The target was a DUF2790 domain-containing protein from Gammaproteobacteria.

Target sequence: MSLRYLPGLSLLLAATAQAATPVPVYHYGMPVDVARVLQLSEPASDTCEVVLASMVYVDSAGRQHSLQYLKLARVCTDRG

Starting nanobody, numbered sequentially along the chain: DVQLVESGGGLVQPGGSLRLSCAASGFISSSYVMGWFRQAPGKEREFIGAISWSSGFTYYEVSEKGRFTISRDNSKNTLYLQMNSLRPEDTAVYYCAANEGGSLTLLFDYWGQGTLVTVSS

Here is the predicted structure of the unmutated complex.
Amino acid sequence: MSLRYLPGLSLLLAATAQAATPVPVYHYGMPVDVARVLQLSEPASDTCEVVLASMVYVDSAGRQHSLQYLKLARVCTDRG
Amino acid sequence: DVQLVESGGGLVQPGGSLRLSCAASGFISSSYVMGWFRQAPGKEREFIGAISWSSGFTYYEVSEKGRFTISRDNSKNTLYLQMNSLRPEDTAVYYCAANEGGSLTLLFDYWGQGTLVTVSS
Repeated sequence: MSLRYLPGLSLLLAATAQAATPVPVYHYGMPVDVARVLQLSEPASDTCEVVLASMVYVDSAGRQHSLQYLKLARVCTDRG
Repeated sequence: DVQLVESGGGLVQPGGSLRLSCAASGFISSSYVMGWFRQAPGKEREFIGAISWSSGFTYYEVSEKGRFTISRDNSKNTLYLQMNSLRPEDTAVYYCAANEGGSLTLLFDYWGQGTLVTVSS
């Protein structure tokens, strides 16, 4: 009966959920300023499927960012 | 390195069909992903879908209702977009694009000049 009646806690959890969404996922139309790519990584997959890859990059102002994006698993395109 | 040229655009009546072609010249390796985009007057460029050059795996934007089909013919170095049940809202300049990194939505490095599709009675 006690914790279920703490509406401020519910609002705080909803308002502070930014800690639970660490790296944005690219969607088309999102403005992205990529001056230099530092790292590309992706989950391992031995089947041809769409994976959620990650990019670490530096923008034109020298600030570092991380961004996730959809790509085809390496097995889909890597034949040599 | 890679040059892309779209063709097949034109005037089409609502409910009609049209097939766009994208001729690729230069080196295209198995690592390429090719895609179709469009830009209607006064609107942002919109992603339609992409295809893996080597495997033929296709990916379509979620909002697509299955009226458009992407295919390719490796022997002709040509990417296709089949458009059916066309509507006035499909009026746009259509672009093909390519990248070597397998990306479906970001990092397209090569772009064609576009072909105009007008859907009007």

All structures and binding outcomes described here were computed, and none was measured.

The first round changed the binder's serine 55 to threonine, in CDR2. The predicted effect was inconsequential. Ser55 had only grazed the target's Cys48 and Cys76, whereas Thr55 rested against Cys76 and hydrogen-bonded to its backbone. Threonine keeps the hydroxyl and adds a methyl group, but the closer fit brought no clear advantage, and the starting design remained the current lead.

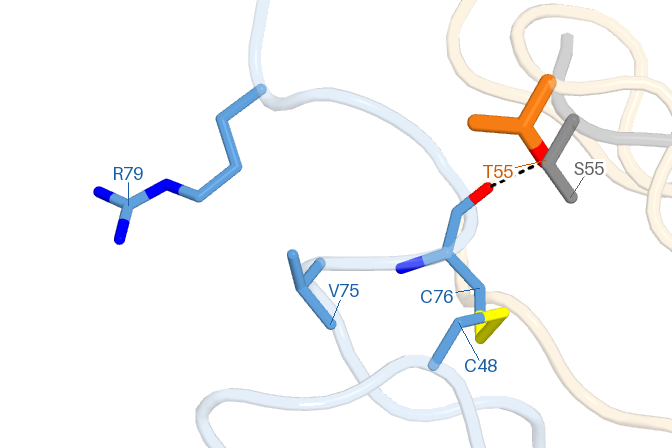
Serine 55 to threonine, with the old side chain gray, the new one orange, and target residues Cys48, Val75, Cys76 and Arg79 blue. Throughout, dashed lines are the polar contacts of just the one model drawn; the discussion ignores those that don't recur across predictions.

Round two changed glycine 101 to isoleucine, in CDR3, and predicted binding went down. Gly101 had lightly brushed the target's Lys71, and the variant could not be placed reliably on the target. A branched side chain may have restricted the loop in this version of the binder. The swap was dropped.

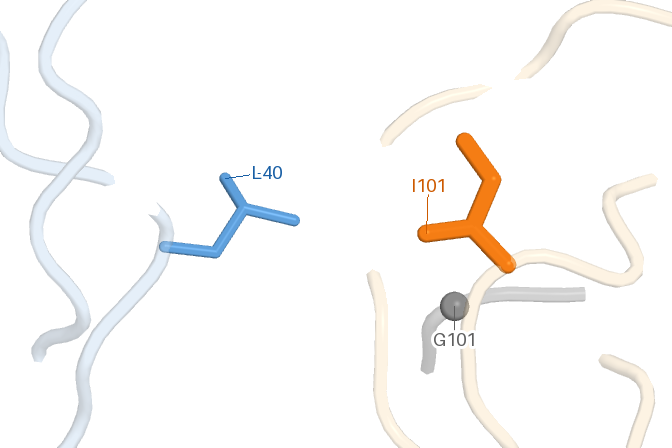
Glycine 101 to isoleucine, overlaid on the earlier design's pose near target Leu40.

Round three combined threonine 58 to proline in CDR2 with leucine 106 to isoleucine in CDR3. The computed binding call was no change. Neither residue at position 58 made steady contact with the target. Ile106 preserved leucine's packing against the target's Tyr26 and Tyr69 and also reached Val32, suggesting that this patch accepted either hydrophobic shape. Neither swap was kept.

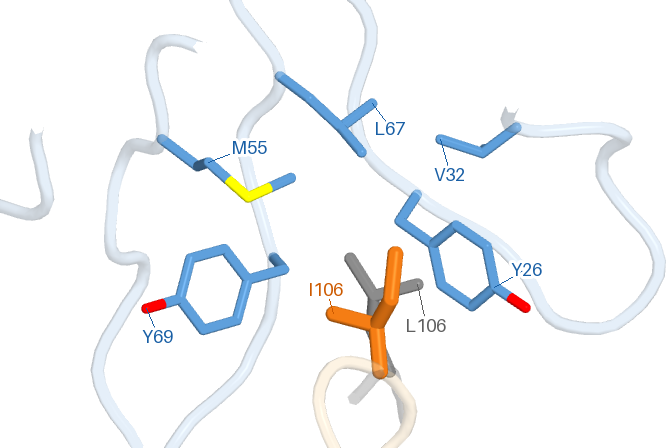
Leucine 106 to isoleucine, among target residues Tyr26, Val32, Met55, Leu67 and Tyr69.

Round four paired phenylalanine 57 to isoleucine in CDR2 with threonine 105 to serine in CDR3. Modelled affinity probably sank below that of the current lead. Phe57 had lain against the target's Cys48, Val50 and Leu72, and Thr105 against its Tyr26. The variant had no dependable bound arrangement. Both swaps removed nonpolar surface, so either could have been responsible, and both were discarded.

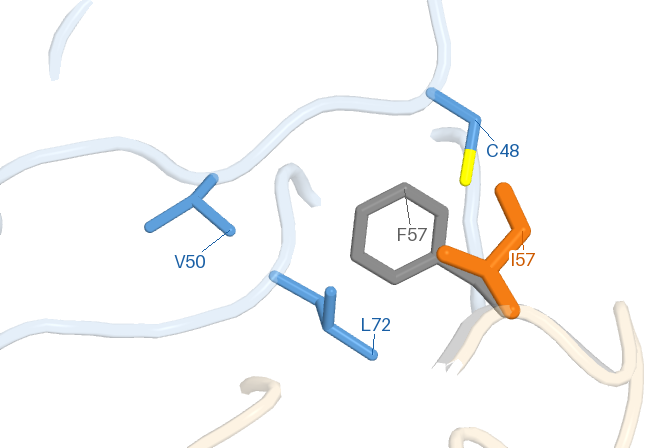
Phenylalanine 57 to isoleucine, overlaid on the earlier pose beside target Cys48, Val50 and Leu72.

Round five tested leucine 107 to glutamate, in CDR3, and the predicted verdict was detrimental. Leu107 had nestled against the target's Met55, while the variant's placement was uncertain. Burying a carboxylate beside a nonpolar side chain costs favorable interactions with water, a plausible reason for the loss. Leucine stayed.

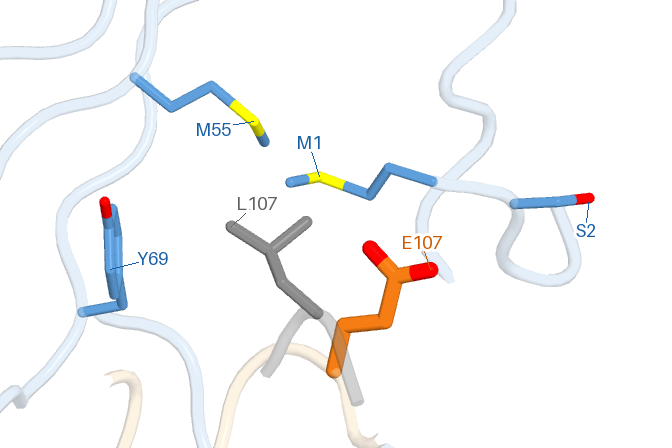
Leucine 107 to glutamate, with target residues Met1, Ser2, Met55 and Tyr69.

Round six changed threonine 105 to arginine and leucine 106 to isoleucine, both in CDR3. Predicted binding went up. Position 105 still leaned on the target's Tyr26, and position 106 on its Tyr26 and Tyr69. Elsewhere, binder Leu107 gained contact with target Val34, and the binder's framework Phe37 left target Tyr28. Arginine's long, positively charged side chain can lie favorably along an aromatic ring. The neutral result with Ile106 in round three also pointed toward Arg105, although that swap was never tested alone. Both entered the current lead.

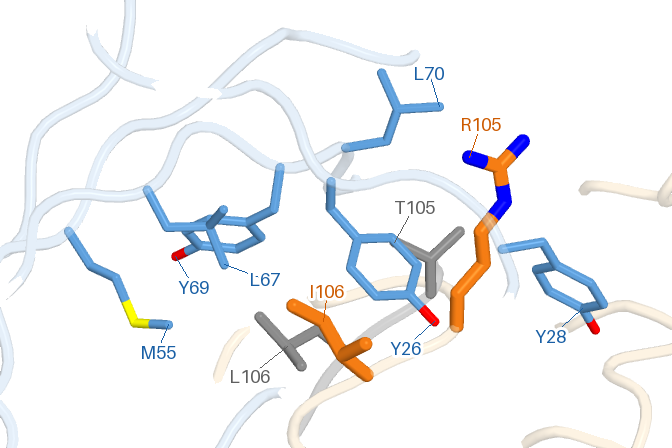
Threonine 105 to arginine and leucine 106 to isoleucine, near target Tyr26, Tyr28, Met55 and Tyr69.

Round seven took phenylalanine 57 to tyrosine, and the modelled binding call was no change. Both rings sat against the target's Cys48 and Leu72, so the added hydroxyl seemed to be tolerated without contributing much. The current lead kept phenylalanine.

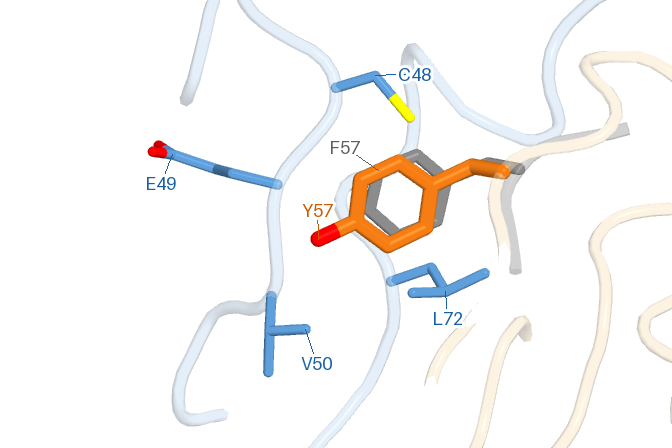
Phenylalanine 57 to tyrosine, beside target Cys48, Glu49, Val50 and Leu72.

Round eight changed serine 52 to tyrosine and phenylalanine 57 to leucine in CDR2, along with leucine 104 to asparagine and leucine 107 to tyrosine in CDR3. Predicted affinity probably fell far below that of the current lead. Ser52 had hydrogen-bonded to the target's Cys76 backbone, and Phe57 had covered its Cys48 and Leu72. Leu104 had fitted among target Val50, Leu70, Lys71 and Leu72, pairing backbones with Leu70, while Leu107 had met target Val34, Met55 and Tyr69. No convincing complex emerged for the variant. A polar amide in a largely hydrophobic site, crowding by the tyrosines or loss of the ring at 57 could each have contributed. All four swaps were dropped.

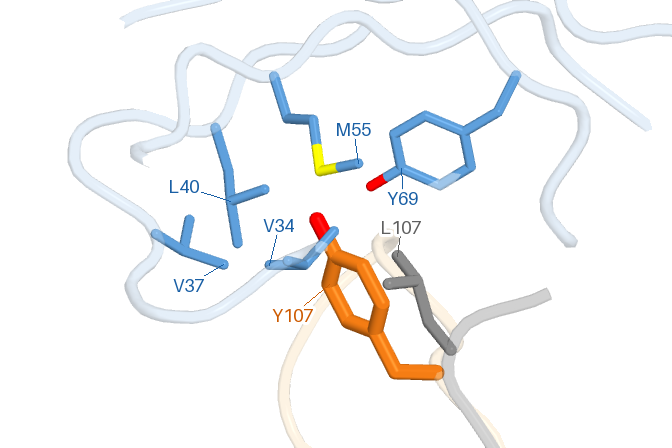
Leucine 107 to tyrosine, overlaid on the earlier pose among target Val34, Val37, Leu40, Met55 and Tyr69.

Round nine brought together serine 31 to arginine in CDR1, serine 55 to threonine, phenylalanine 57 to tyrosine and glycine 101 to isoleucine. The computed verdict was beneficial. Ser31 had skimmed the target's Thr77, whereas Arg31 lay near its Arg74, a pairing of like charges that did not explain a gain. Thr55 kept the hydrogen bond to the target's Cys76 backbone and added packing there, and Tyr57 held the same partners as phenylalanine. Unlike glycine, Ile101 pressed against target Leu40 and made a backbone hydrogen bond with target Lys71. Binder Ser54 shifted its hydrogen bond from the backbone of target Cys76 to that of Thr77.

All four swaps were carried forward. Tried singly in earlier designs, Thr55 and Tyr57 had been neutral and Ile101 harmful, so the benefit may have come from Arg31 or from how the residues worked together.

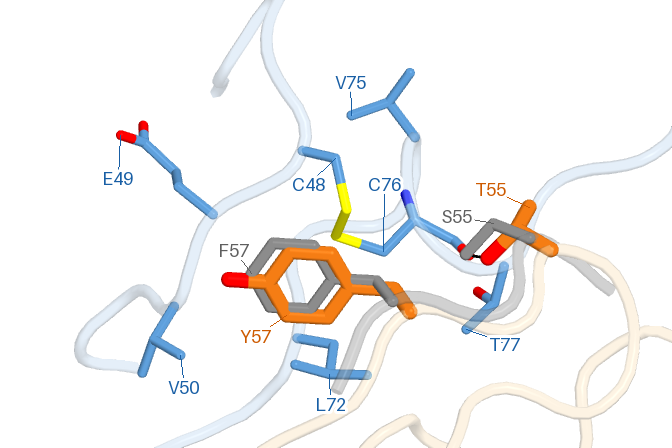
Phenylalanine 57 to tyrosine and serine 55 to threonine, near target Cys48, Leu72, Cys76 and Thr77.

Round ten changed serine 103 to methionine, in CDR3, and predicted binding went sharply down. Both residues contacted the target's Tyr69, but binder Leu107 lost its hold on that ring, while the binder's framework Phe47 picked up target Tyr28. The longer side chain may have disturbed a close fit around Tyr69. Serine was retained.

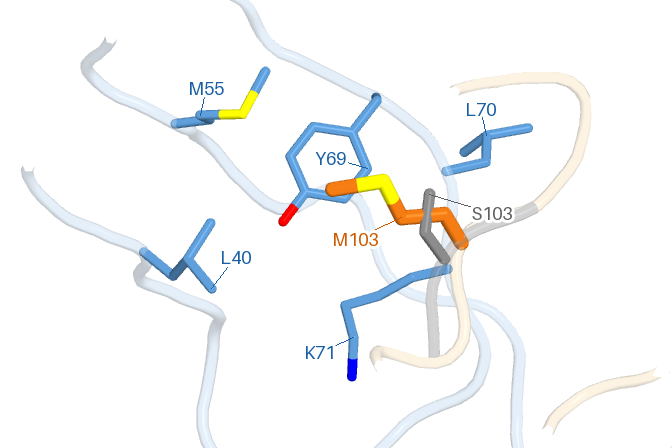
Serine 103 to methionine, with target Leu40, Met55, Tyr69, Leu70 and Lys71.

Round eleven changed serine 30 to arginine, arginine 31 to lysine and valine 33 to isoleucine in CDR1, plus serine 52 to arginine in CDR2. The computed binding call was a large loss. Beforehand, Ser30 had only brushed the target's Thr77 and Arg79, Arg31 had been near its Arg74, Val33 had rested on its Leu72, and Ser52 had bonded to its Cys76 backbone. The variant could not be positioned with confidence. As in round eight, a bulky residue had replaced Ser52, though extra positive charge near the target's arginines was another possible cause. None of the swaps was kept.

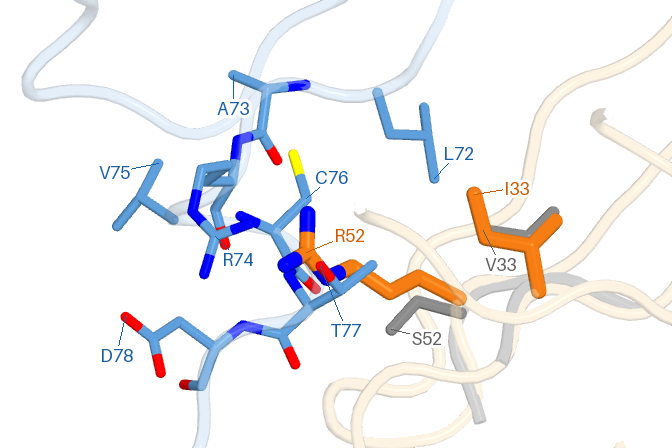
Serine 52 to arginine and valine 33 to isoleucine, overlaid on the earlier pose along target residues Leu72 through Asp78.

Round twelve took serine 30 to tyrosine, and modelled affinity probably rose above that of the current lead. Where serine had scarcely reached the target, Tyr30 lay against its Arg79. Binder Ser54 gave up its contact with that arginine, and binder Tyr57 gained one with target Cys76. An aromatic ring offers arginine a broad, electron-rich face, which may explain the improvement. Tyr30 joined the current lead.

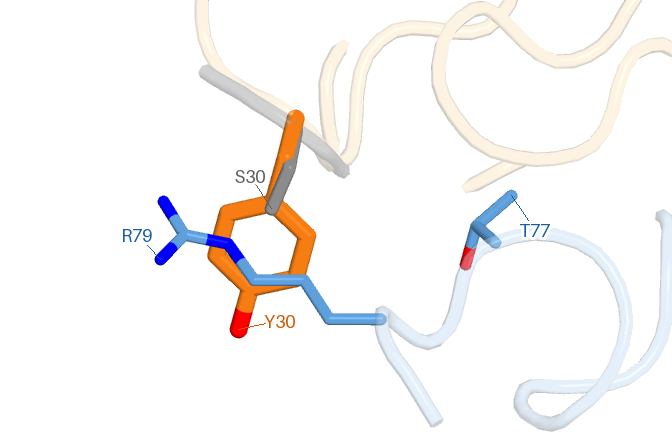
Serine 30 to tyrosine, beside target Thr77 and Arg79.

Round thirteen tested serine 103 to valine, and the predicted verdict was strongly detrimental. Ser103 had sat against the target's Tyr69, but the valine variant yielded no trustworthy complex. With both a long and a branched hydrophobic replacement faring badly, the position appeared to need serine's small size, its polarity or both. The swap was rejected.

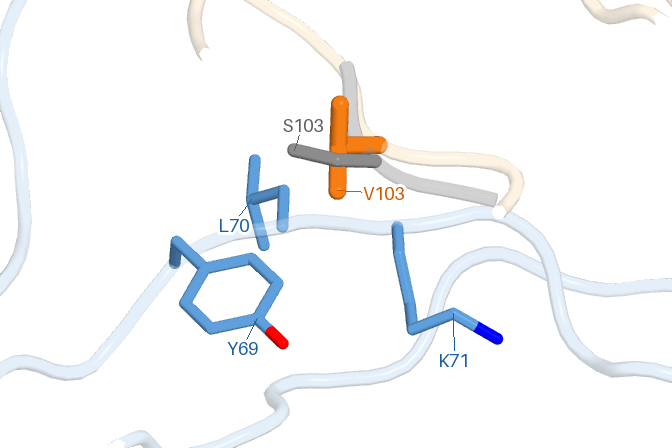
Serine 103 to valine, next to target Tyr69, Leu70 and Lys71.

Round fourteen changed tyrosine 57 to isoleucine, and computed binding went down. Ile57 still touched the target's Cys48 and Cys76 but no longer reached its Leu72, which also lost contact with binder Val33. A flat ring apparently spanned this patch better than a shorter, branched side chain, consistent with round four. Tyrosine stayed.

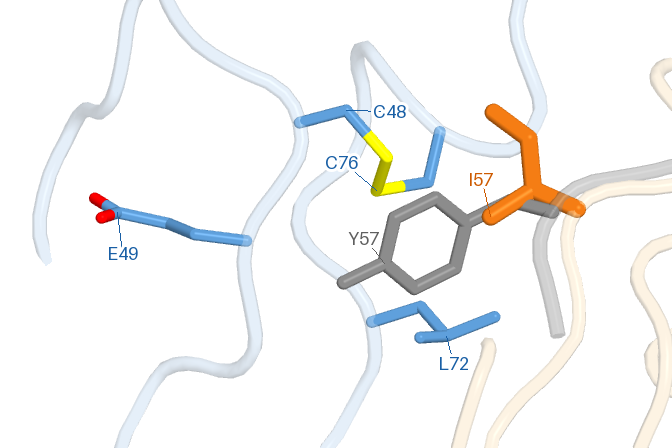
Tyrosine 57 to isoleucine, with target Cys48, Glu49, Leu72 and Cys76.

Round fifteen returned tyrosine 57 to phenylalanine, and the predicted binding call was no change. Phenylalanine preserved the contacts with the target's Cys48, Leu72 and Cys76. Together with rounds seven and fourteen, this suggested that the ring mattered and the hydroxyl was optional. The current lead kept Tyr57.

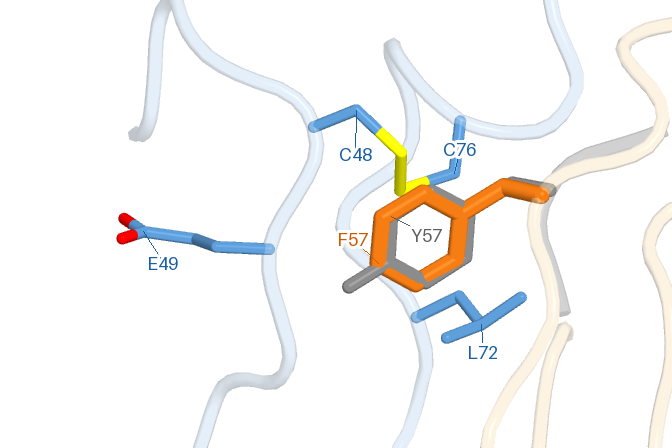
Tyrosine 57 to phenylalanine, with target Cys48, Glu49, Leu72 and Cys76.

Round sixteen changed phenylalanine 108 to tyrosine, in CDR3. Expected affinity probably climbed above that of the current lead. Neither residue touched the target consistently. Elsewhere, binder Glu46 lost contact with target Tyr28, and binder Ile101 lost its backbone hydrogen bond to target Lys71. The contacts therefore did not explain the gain, though an effect on the loop's own shape was possible. Tyr108 was carried forward.

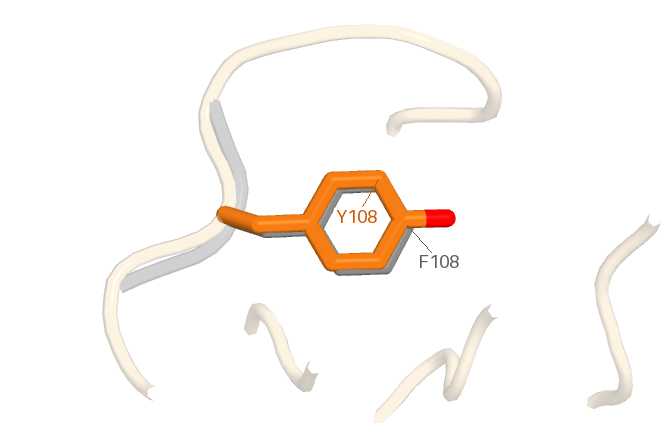
Phenylalanine 108 to tyrosine, with no target residue near enough to be drawn.

Round seventeen returned arginine 31 to serine, and the computed verdict was strongly detrimental. Both residues made only glancing contact with the target's Thr77, leaving the loss unexplained. Even so, this single swap showed that Arg31 mattered to the prediction in this design, something the combined swaps of round nine could not establish. Arginine was retained.

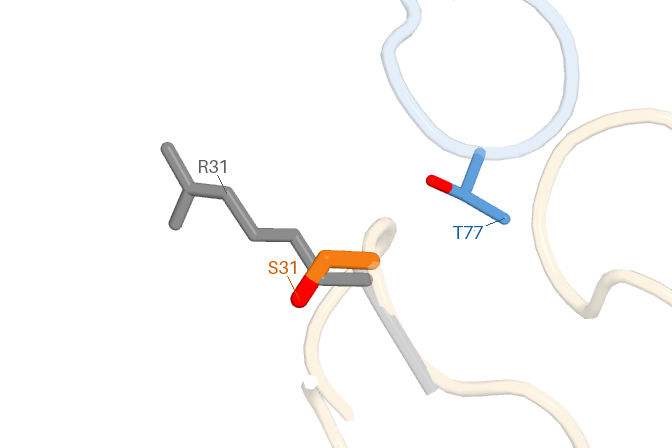
Arginine 31 to serine, near target Thr77.

The best design overall was the one from round sixteen, predicted to bind far better than the starting nanobody and with a confidently modelled interface. It differed from the start by Tyr30, Arg31, Thr55, Tyr57, Ile101, Arg105, Ile106 and Tyr108.

Final sequence: DVQLVESGGGLVQPGGSLRLSCAASGFISYRYVMGWFRQAPGKEREFIGAISWSTGYTYYEVSEKGRFTISRDNSKNTLYLQMNSLRPEDTAVYYCAANEIGSLRILYDYWGQGTLVTVSS

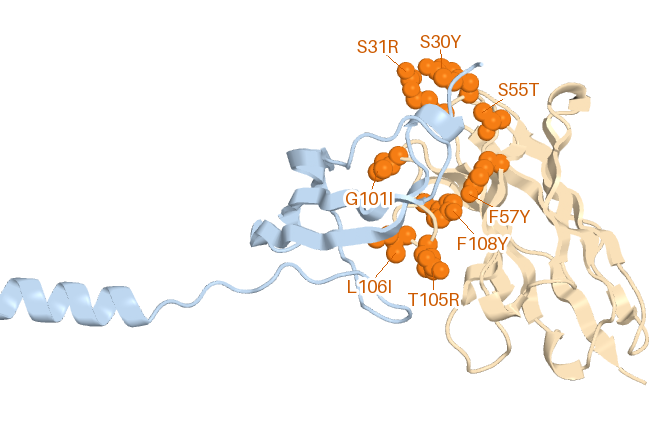
The whole final complex, with the target pale blue, the binder pale orange, and side chains that differ from the start as orange spheres.

Against this target, the predictions favored a CDR3 that combined backbone pairing with hydrophobic packing. Binder Gly102 and Leu104 hydrogen-bonded to the backbones of target Leu72 and Leu70, respectively, with the Leu104 side chain tucked beside target Val50. Binder Ile101, Ile106 and Leu107 supplied nonpolar surface around the target's Tyr69, extending to its Leu40, Tyr26, Val34 and Met55, although Ile101 was accepted only alongside other swaps. Within that loop, the preferred design had a small serine at 103, arginine at 105 against target Tyr26, and tyrosine at 108.

In CDR2, the predictions favored an aromatic ring at 57, either phenylalanine or tyrosine, across target Cys48, Leu72 and Cys76. Small hydroxyl-bearing residues at 52, 54 and 55 engaged the target's backbone at Cys76 and Thr77, and binder Tyr59 covered target Val50. In CDR1, the favored residues were tyrosine at 30 against target Arg79 and arginine at 31, which, like Tyr108, mattered more than its contacts suggested.

The predictions argued against methionine or valine at binder position 103, glutamate at 107, isoleucine at 57 and a return to serine at 31. Bulky residues at 52 and a polar residue at 104 also looked risky, though those were tested only in combination with other swaps.